User: The target is a DUF305 domain-containing protein from Gemmatimonadota: MQTIRRIVAVATVAAAVLWPPRAIGAQDHPQHTMSHQGMPELRPIPDGALQTAADVQFMQGMIAHHGQAIHMSRLADQRGGDARLIRFAKKIDQSQISEIVLMQGWLHDHGQVVPDTAAYHTIMMTGMLTRDELAELATVRGAVFDRRFLRLMIRHHEGAIQMVADLLATPGAAQDVDVDVLANEIELVQSAEIDLMRQMLANLEGAK

The starting nanobody, numbered sequentially along its chain, is: EVQLVESGGGLVQAGGSLRLSCVASGIDIEDHQMAWYRQPPGNERDWVATIQGDKTIYADSVKGRFTVSRDNAKNTLYLQMNSLEPEDTATYYCWDQENDIWGQGTLVTVSS

Modelled complex:
Amino acid sequence: MQTIRRIVAVATVAAAVLWPPRAIGAQDHPQHTMSHQGMPELRPIPDGALQTAADVQFMQGMIAHHGQAIHMSRLADQRGGDARLIRFAKKIDQSQISEIVLMQGWLHDHGQVVPDTAAYHTIMMTGMLTRDELAELATVRGAVFDRRFLRLMIRHHEGAIQMVADLLATPGAAQDVDVDVLANEIELVQSAEIDLMRQMLANLEGAK
Amino acid sequence: EVQLVESGGGLVQAGGSLRLSCVASGIDIEDHQMAWYRQPPGNERDWVATIQGDKTIYADSVKGRFTVSRDNAKNTLYLQMNSLEPEDTATYYCWDQENDIWGQGTLVTVSS
Repeated sequence: MQTIRRIVAVATVAAAVLWPPRAIGAQDHPQHTMSHQGMPELRPIPDGALQTAADVQFMQGMIAHHGQAIHMSRLADQRGGDARLIRFAKKIDQSQISEIVLMQGWLHDHGQVVPDTAAYHTIMMTGMLTRDELAELATVRGAVFDRRFLRLMIRHHEGAIQMVADLLATPGAAQDVDVDVLANEIELVQSAEIDLMRQMLANLEGAK
Repeated sequence: EVQLVESGGGLVQAGGSLRLSCVASGIDIEDHQMAWYRQPPGNERDWVATIQGDKTIYADSVKGRFTVSRDNAKNTLYLQMNSLEPEDTATYYCWDQENDIWGQGTLVTVSS
């Protein structure tokens, strides 16, 4: 297993055309409210707070990321060909709903915008499907669906793992215990799911 | 013995139009979900459009420029391509979802 922590992408929030200095204790934040494909406006974080802008953006982005995985997984019930894949997709649906509820609760408790499961229509994060990819997935069935679903969901999960790596590499991020525990749990579970999906994909491609 | 044969590809200048045909044998295309895909040089096959019955769905990159239709009497699927761009350069394939059968493809080259 290879841990990739060398590439650090720091989510930065900054002011508009007049780039005003940040208030004392505030993170650097662009005043552009939609600079990352529909990300919600960051509300003020109290001075001395343990949570950071990176924590907020991670939770909001991950809700959108999970919402798309749930949507993809629900297509499998009607379109999947392999019973094991269909059962696996149901597991993804249920586990990621539970994680969304935790992230929504955290955002609510910290006074931030709380996306719902449909946020993937406006918020785009690493590894997410384009509208064309999602639309195409909804048109295929059987073995074709199974292979397409697995390839796309693997990429989708790899995106989530990259989001966790980027968060944990950001100075000051994930000091809030709920953020740290959730981020590491997502990485652990989704890494295991990638391994399973790769095995299912290899089996389906070898059978063909 | 299902067969799909594409034709109508060629060289066209940007802004031009082209109509591709896919003649089917061994199936009635009216009863099948059919699709167009394209493979740009050196890249993977991309979805273009799907037709089932009277319903059509298009990739965002081609909406408003491309139209799928069929002639059931000729058992032929069409792709009308308007306002072509160099990025539309690809080998175009028709696909029968039910049998997972592809045609041989027809090359479209859009020059700038």

Model: All structures here are predicted, and every verdict on binding is computed from their interfaces rather than measured.

User: In the binder's CDR2, Ala59 rests against the target's Asp132. What does mutating alanine 59 to valine do?

Model: The variant ranks lower, so the starting design remains the parent sequence. Val59 still touches Asp132, and the contacts offer no clear explanation.

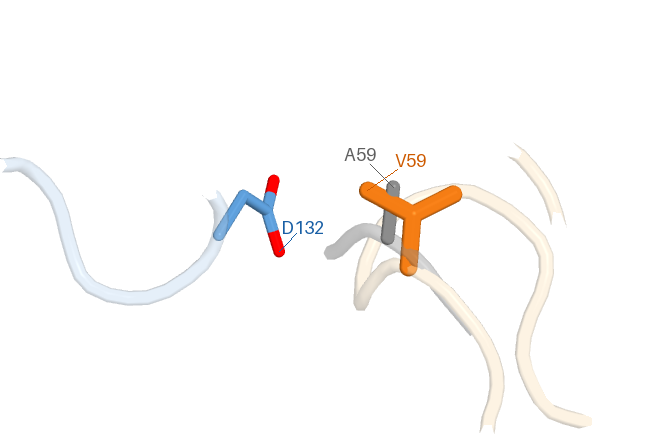
Alanine 59 to valine beside target Asp132, with the old side chain gray, the new one orange and target residues blue. Each close-up shows one of several predicted models, with close polar atoms joined by dashes; the text goes by what most predictions agree on, which may be fewer bonds.

User: What about glutamine 33 to asparagine, isoleucine 57 to phenylalanine and tryptophan 95 to leucine together? Gln33 hydrogen-bonds to the target's Arg141 and Thr139 backbone, Ile57 grazes Thr139, and Trp95 lies against target Val140 and Val144.

Model: Predicted affinity falls sharply, and no reliable binding mode emerges. Leucine may cover the two valines less well than tryptophan's broad ring, but that mutation is not isolated here.

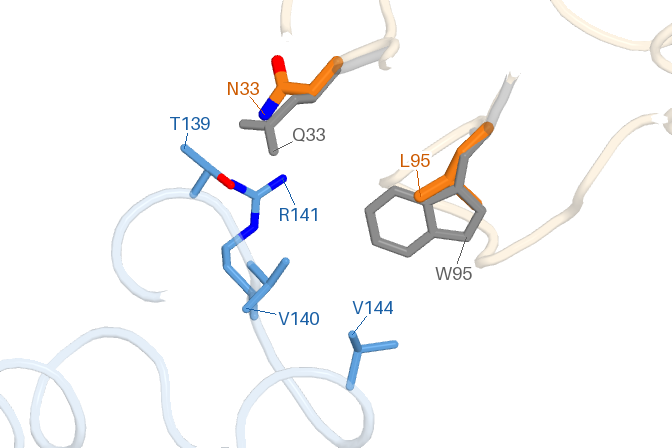
Tryptophan 95 to leucine and glutamine 33 to asparagine, overlaid on the parent pose near target Thr139, Val140, Arg141 and Val144.

User: Suppose we combine alanine 59 to glycine, glutamine 97 to arginine and aspartate 100 to tyrosine. On the target, Ala59 touches Asp132, Gln97 hydrogen-bonds to the Arg141 backbone, and Asp100 forms a salt bridge with Arg147.

Model: This variant comes out far behind in the prediction, with its placement uncertain. Adding a positive charge and removing a negative one plausibly suits this arginine-rich surface poorly.

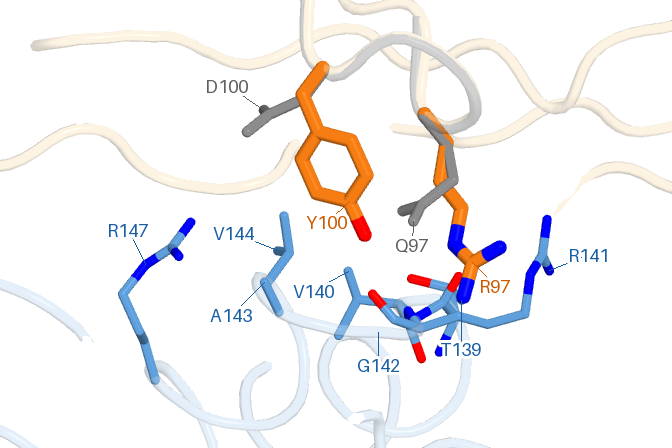
Glutamine 97 to arginine and aspartate 100 to tyrosine, overlaid on the parent pose near target Arg141, Val144 and Arg147.

User: Binder Thr56, in CDR2, has no consistent target contact. How does threonine 56 to isoleucine fare?

Model: It ranks about level, and the parent sequence stays. Isoleucine makes no lasting contact either, which probably explains the indifference.

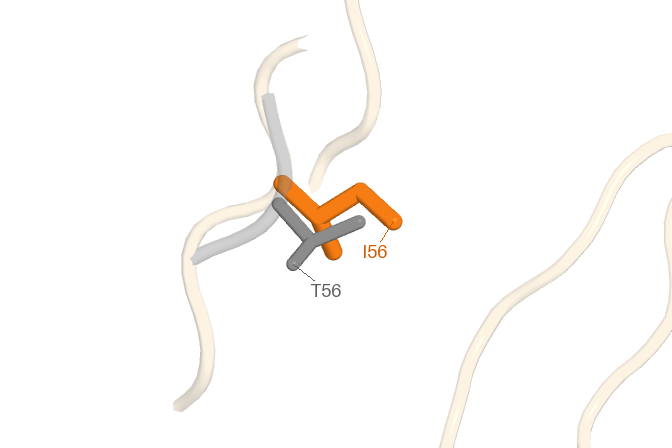
Threonine 56 to isoleucine, with no target residue near enough to draw.

User: And aspartate 100 to tyrosine alone, replacing the CDR3 partner of target Arg147?

Model: That is predicted to weaken binding greatly. The nanobody has no convincing placement, probably because neutral tyrosine cannot supply the salt bridge.

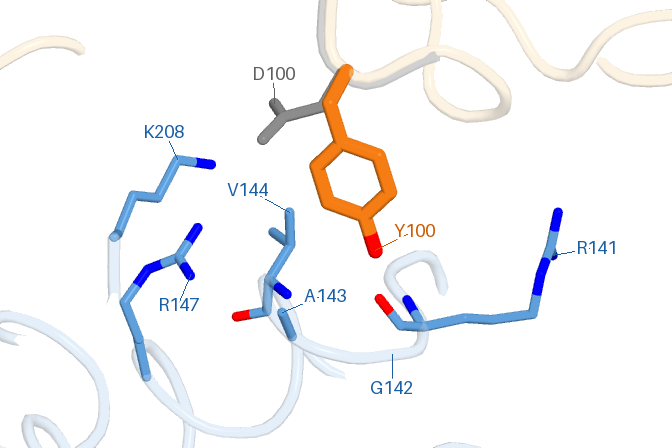
Aspartate 100 to tyrosine, overlaid on the parent pose near target Val144 and Arg147.

User: In CDR3, what of glutamine 97 to histidine, glutamate 98 to aspartate and aspartate 100 to arginine? The original residues engage the target's Arg141 backbone, Arg141 side chain and Arg147, respectively.

Model: The combination is far inferior by the score and yields no trustworthy pose. Reversing the charge opposite Arg147 is a likely cause, though the mutations' effects cannot be separated.

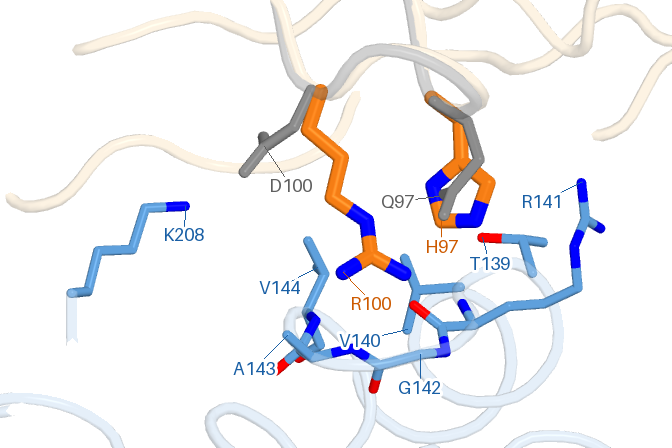
Aspartate 100 to arginine and glutamine 97 to histidine, overlaid on the parent pose near target Arg141 and Val144.

User: Thr50 in CDR2 sits against target Thr139. What happens with threonine 50 to asparagine?

Model: It ranks far lower, and the complex is left poorly defined. Threonine's compact, methyl-bearing branch may fit against Thr139 in a way that the more polar asparagine cannot.

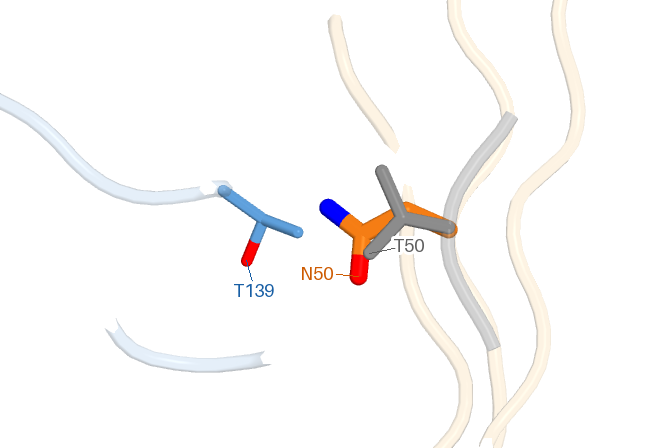
Threonine 50 to asparagine beside target Thr139.

User: How about glutamine 97 to valine, where the binder hydrogen-bonds to the target's Arg141 backbone?

Model: Predicted affinity falls steeply, with no dependable pose. Valine's side chain cannot form hydrogen bonds, suggesting that this polar link matters.

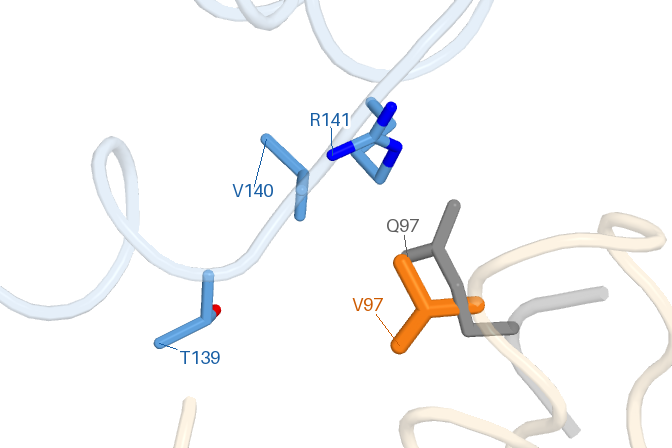
Glutamine 97 to valine near target Thr139, Val140 and Arg141.

User: What does glutamine 33 to asparagine do alone? This CDR1 residue bonds to the target's Arg141 and Thr139 backbone.

Model: The variant ranks higher and becomes the parent sequence. Asn33 holds no consistent contact, but binder Gln97 gains a hydrogen bond to the Thr139 backbone. The shorter amide may leave room for CDR3 to settle there. This also points suspicion at the other two mutations in the earlier combination containing Asn33.

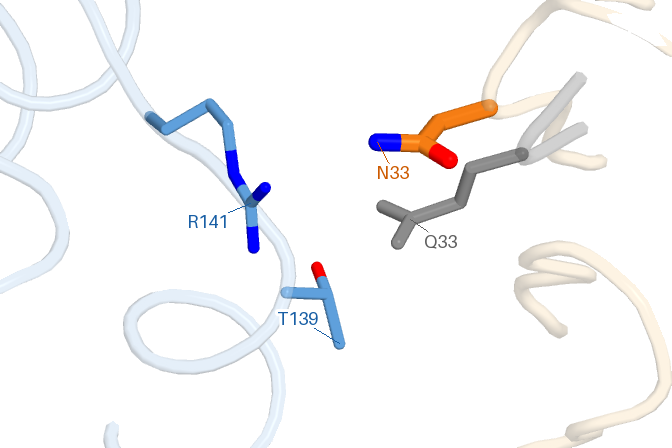
Glutamine 33 to asparagine near target Thr139 and Arg141.

User: On that parent, consider aspartate 28 to isoleucine, aspartate 54 to glutamate and glutamine 97 to asparagine. The first two lack regular target contacts, while Gln97 bonds to the backbone of target Thr139 and Arg141 and touches Val140.

Model: The variant comes out behind in the prediction and is dropped. It docks differently, with Asn97 hydrogen-bonding to the target's Ser95, Glu99 and Glu185. Which mutation drives the move is unclear.

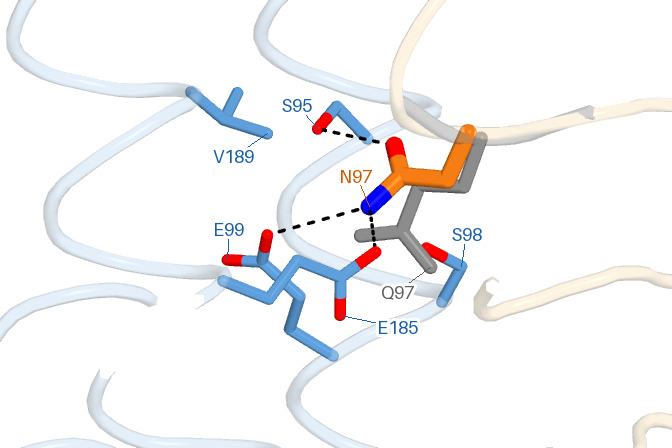
Glutamine 97 to asparagine, with the parent overlaid on the variant's pose near target Ser95, Glu99 and Glu185.

User: What about asparagine 33 to glutamine, threonine 50 to asparagine and glutamine 52 to lysine? Of these binder residues, only Thr50 consistently touches the target, at Thr139.

Model: Together they are predicted to weaken binding severely, and no clear pose forms. Gln33 and Asn50 are each already disfavored in single comparisons, and lysine may add repulsion from the target's arginines.

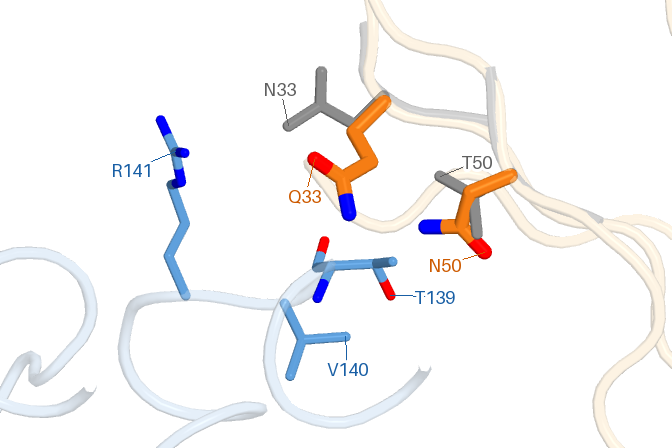
Asparagine 33 to glutamine and threonine 50 to asparagine, overlaid on the parent pose near target Thr139, Val140 and Arg141.

User: Take glutamine 52 to glutamate, glutamine 97 to asparagine and asparagine 99 to tyrosine. Gln52 and Asn99 have no stable target partners, while Gln97 contacts the target from Thr139 through Arg141.

Model: Predicted affinity rises, and all three mutations enter the parent sequence. Glu52, in CDR2, forms salt bridges with target Arg79 and Arg141, Asn97 keeps the Arg141 backbone bond, and Tyr99 finds no regular partner. Elsewhere in the binder, Thr50 gains a hydrogen bond to Thr139, and Glu98 recovers its salt bridge with Arg141. The added charge pairing is a plausible reason, although no single mutation can take the credit.

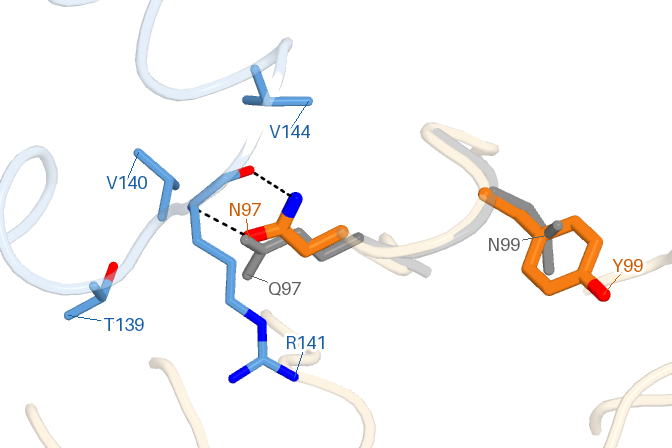
Glutamine 97 to asparagine and asparagine 99 to tyrosine near target Thr139, Val140, Arg141 and Val144.

User: Binder Asp100 now touches target Val144 as well as pairing with Arg147. What follows from aspartate 100 to proline?

Model: By the score it is much inferior, and the binder cannot be placed reliably. Proline removes the charge and may also distort the CDR3 backbone.

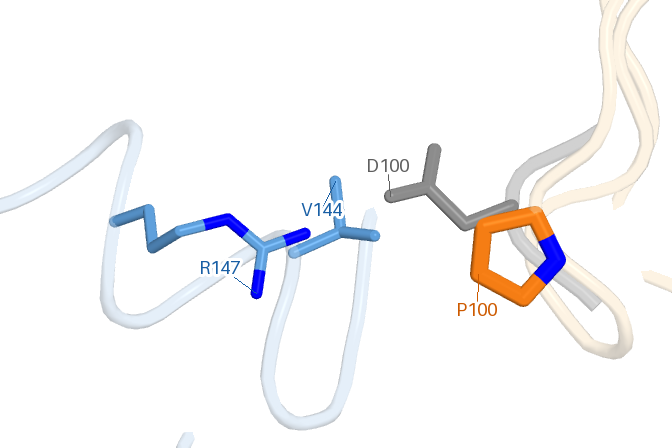
Aspartate 100 to proline, overlaid on the parent pose near target Val144 and Arg147.

User: And aspartate 100 to asparagine, facing the same two target residues?

Model: This also ranks far lower, without a settled pose. Asparagine is nearly the same shape as aspartate but neutral, so the negative charge appears to be what this position needs.

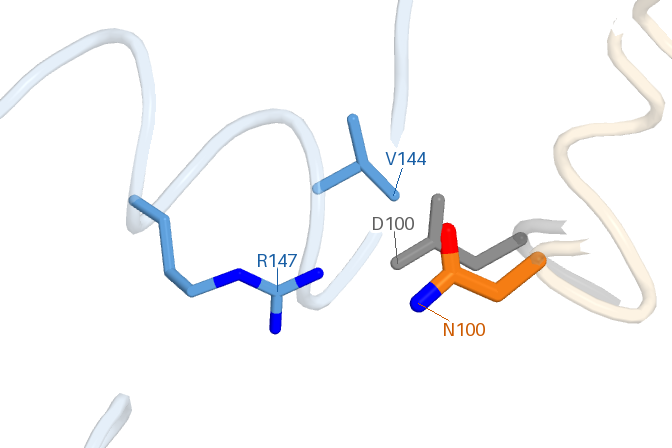
Aspartate 100 to asparagine, overlaid on the parent pose near target Val144 and Arg147.

User: In the current parent, Asn33 hydrogen-bonds to the target's Thr139 backbone and leans on Arg141. How does asparagine 33 to leucine compare?

Model: It comes out far behind in the prediction. Leu33 still lies against Arg141, but the hydrogen bond is gone. Similar bulk apparently cannot substitute for the polar amide.

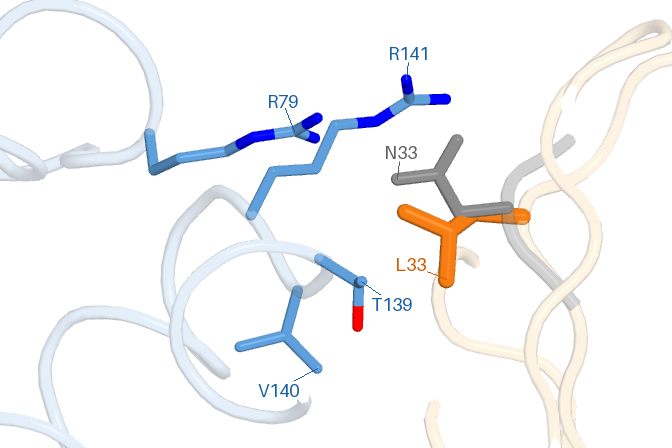
Asparagine 33 to leucine near target Arg79, Thr139 and Arg141.

User: What about asparagine 33 to glutamate, at that same contact with target Thr139 and Arg141?

Model: There is a large fall in predicted affinity, and the docking becomes uncertain. An acid might seem suited to the nearby arginines, but glutamate is longer, lacks the amide's hydrogen-bond donor and may repel binder Glu52.

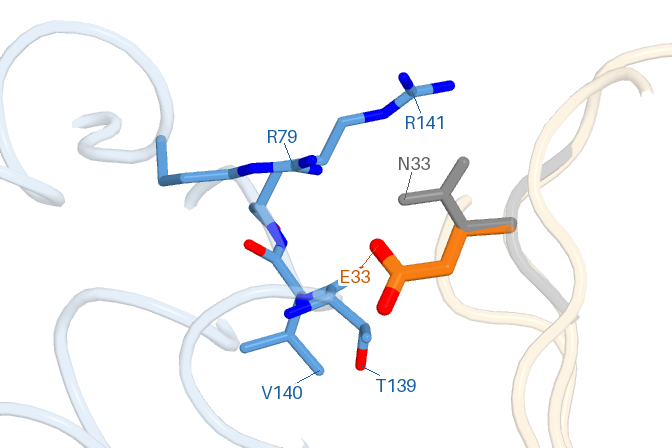
Asparagine 33 to glutamate, overlaid on the parent pose near target Arg79, Thr139 and Arg141.

User: Ile57 in CDR2 now rests on target Thr139. What does isoleucine 57 to valine do?

Model: It is predicted to strengthen binding and joins the parent sequence. Val57 touches the same threonine, so the contacts do not explain the gain, though the smaller branch may fit more easily.

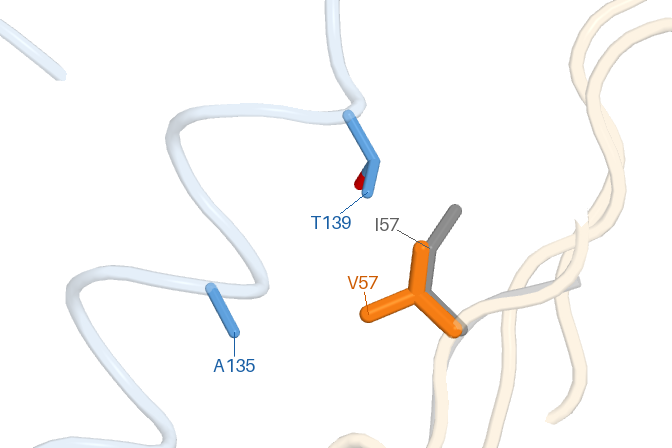
Isoleucine 57 to valine near target Ala135 and Thr139.

User: Binder Asn97 bonds to the target's Arg141 backbone. How does asparagine 97 to tyrosine fare?

Model: The variant ranks far lower and is set aside. It has no credible pose, probably because the large ring cannot reproduce the amide's bond in the available space.

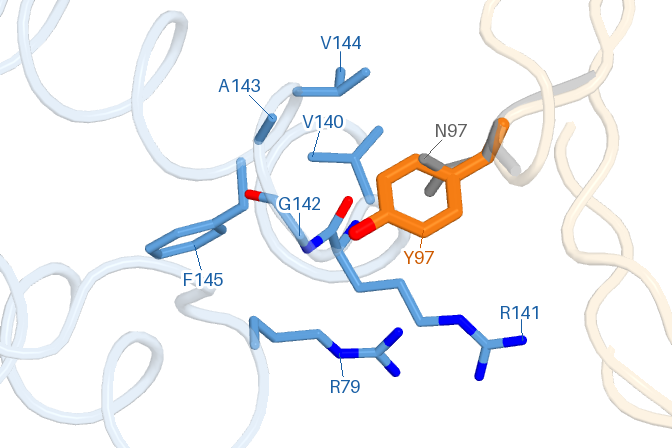
Asparagine 97 to tyrosine, overlaid on the parent pose near target Val140, Arg141 and Val144.

User: Which design ranks highest overall?

Model: It is the one carrying glutamine 33 to asparagine, glutamine 52 to glutamate, isoleucine 57 to valine, glutamine 97 to asparagine and asparagine 99 to tyrosine. It ranks far higher than the start, and its interface is predicted with confidence.

Its sequence is: EVQLVESGGGLVQAGGSLRLSCVASGIDIEDHNMAWYRQPPGNERDWVATIEGDKTVYADSVKGRFTVSRDNAKNTLYLQMNSLEPEDTATYYCWDNEYDIWGQGTLVTVSS

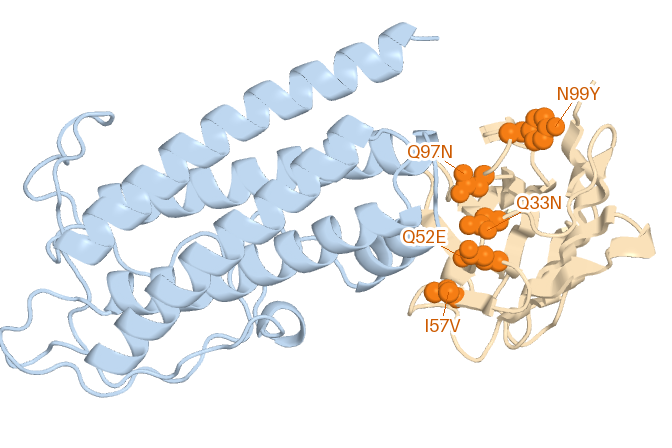
The whole final complex, with the target pale blue, the binder pale orange and side chains that differ from the start as orange spheres.

User: What does this target want from a binder?

Model: The predictions favor well-placed acids facing the target's arginines. The clearest case is binder Asp100 opposite Arg147, where even asparagine is very costly. Binder Glu52 pairs with Arg79 and Arg141, Glu98 with Arg141, and Asp60 with Arg131, though none of these is tested alone.

Along the target's Thr139 to Arg141 stretch, they favor amides that can bond to the backbone, namely asparagine at binder position 33 and asparagine or glutamine at 97. Small branched side chains, the binder's Thr50 and Val57, suit Thr139.

Binder aromatics complete the modelled interface, although their individual contributions are not isolated. Trp95 covers target Val140, Val144 and Arg148, while in the framework Trp47 lies on Asp132, Ala135 and Glu136, and Tyr37 hydrogen-bonds to Glu136 and Arg148.

The predictions argue against losing the charge at binder position 100, and against leucine or glutamate at 33, valine or tyrosine at 97, asparagine at 50 and valine at 59. Added positive charge also looks unfavorable, though that evidence comes only from combined mutations.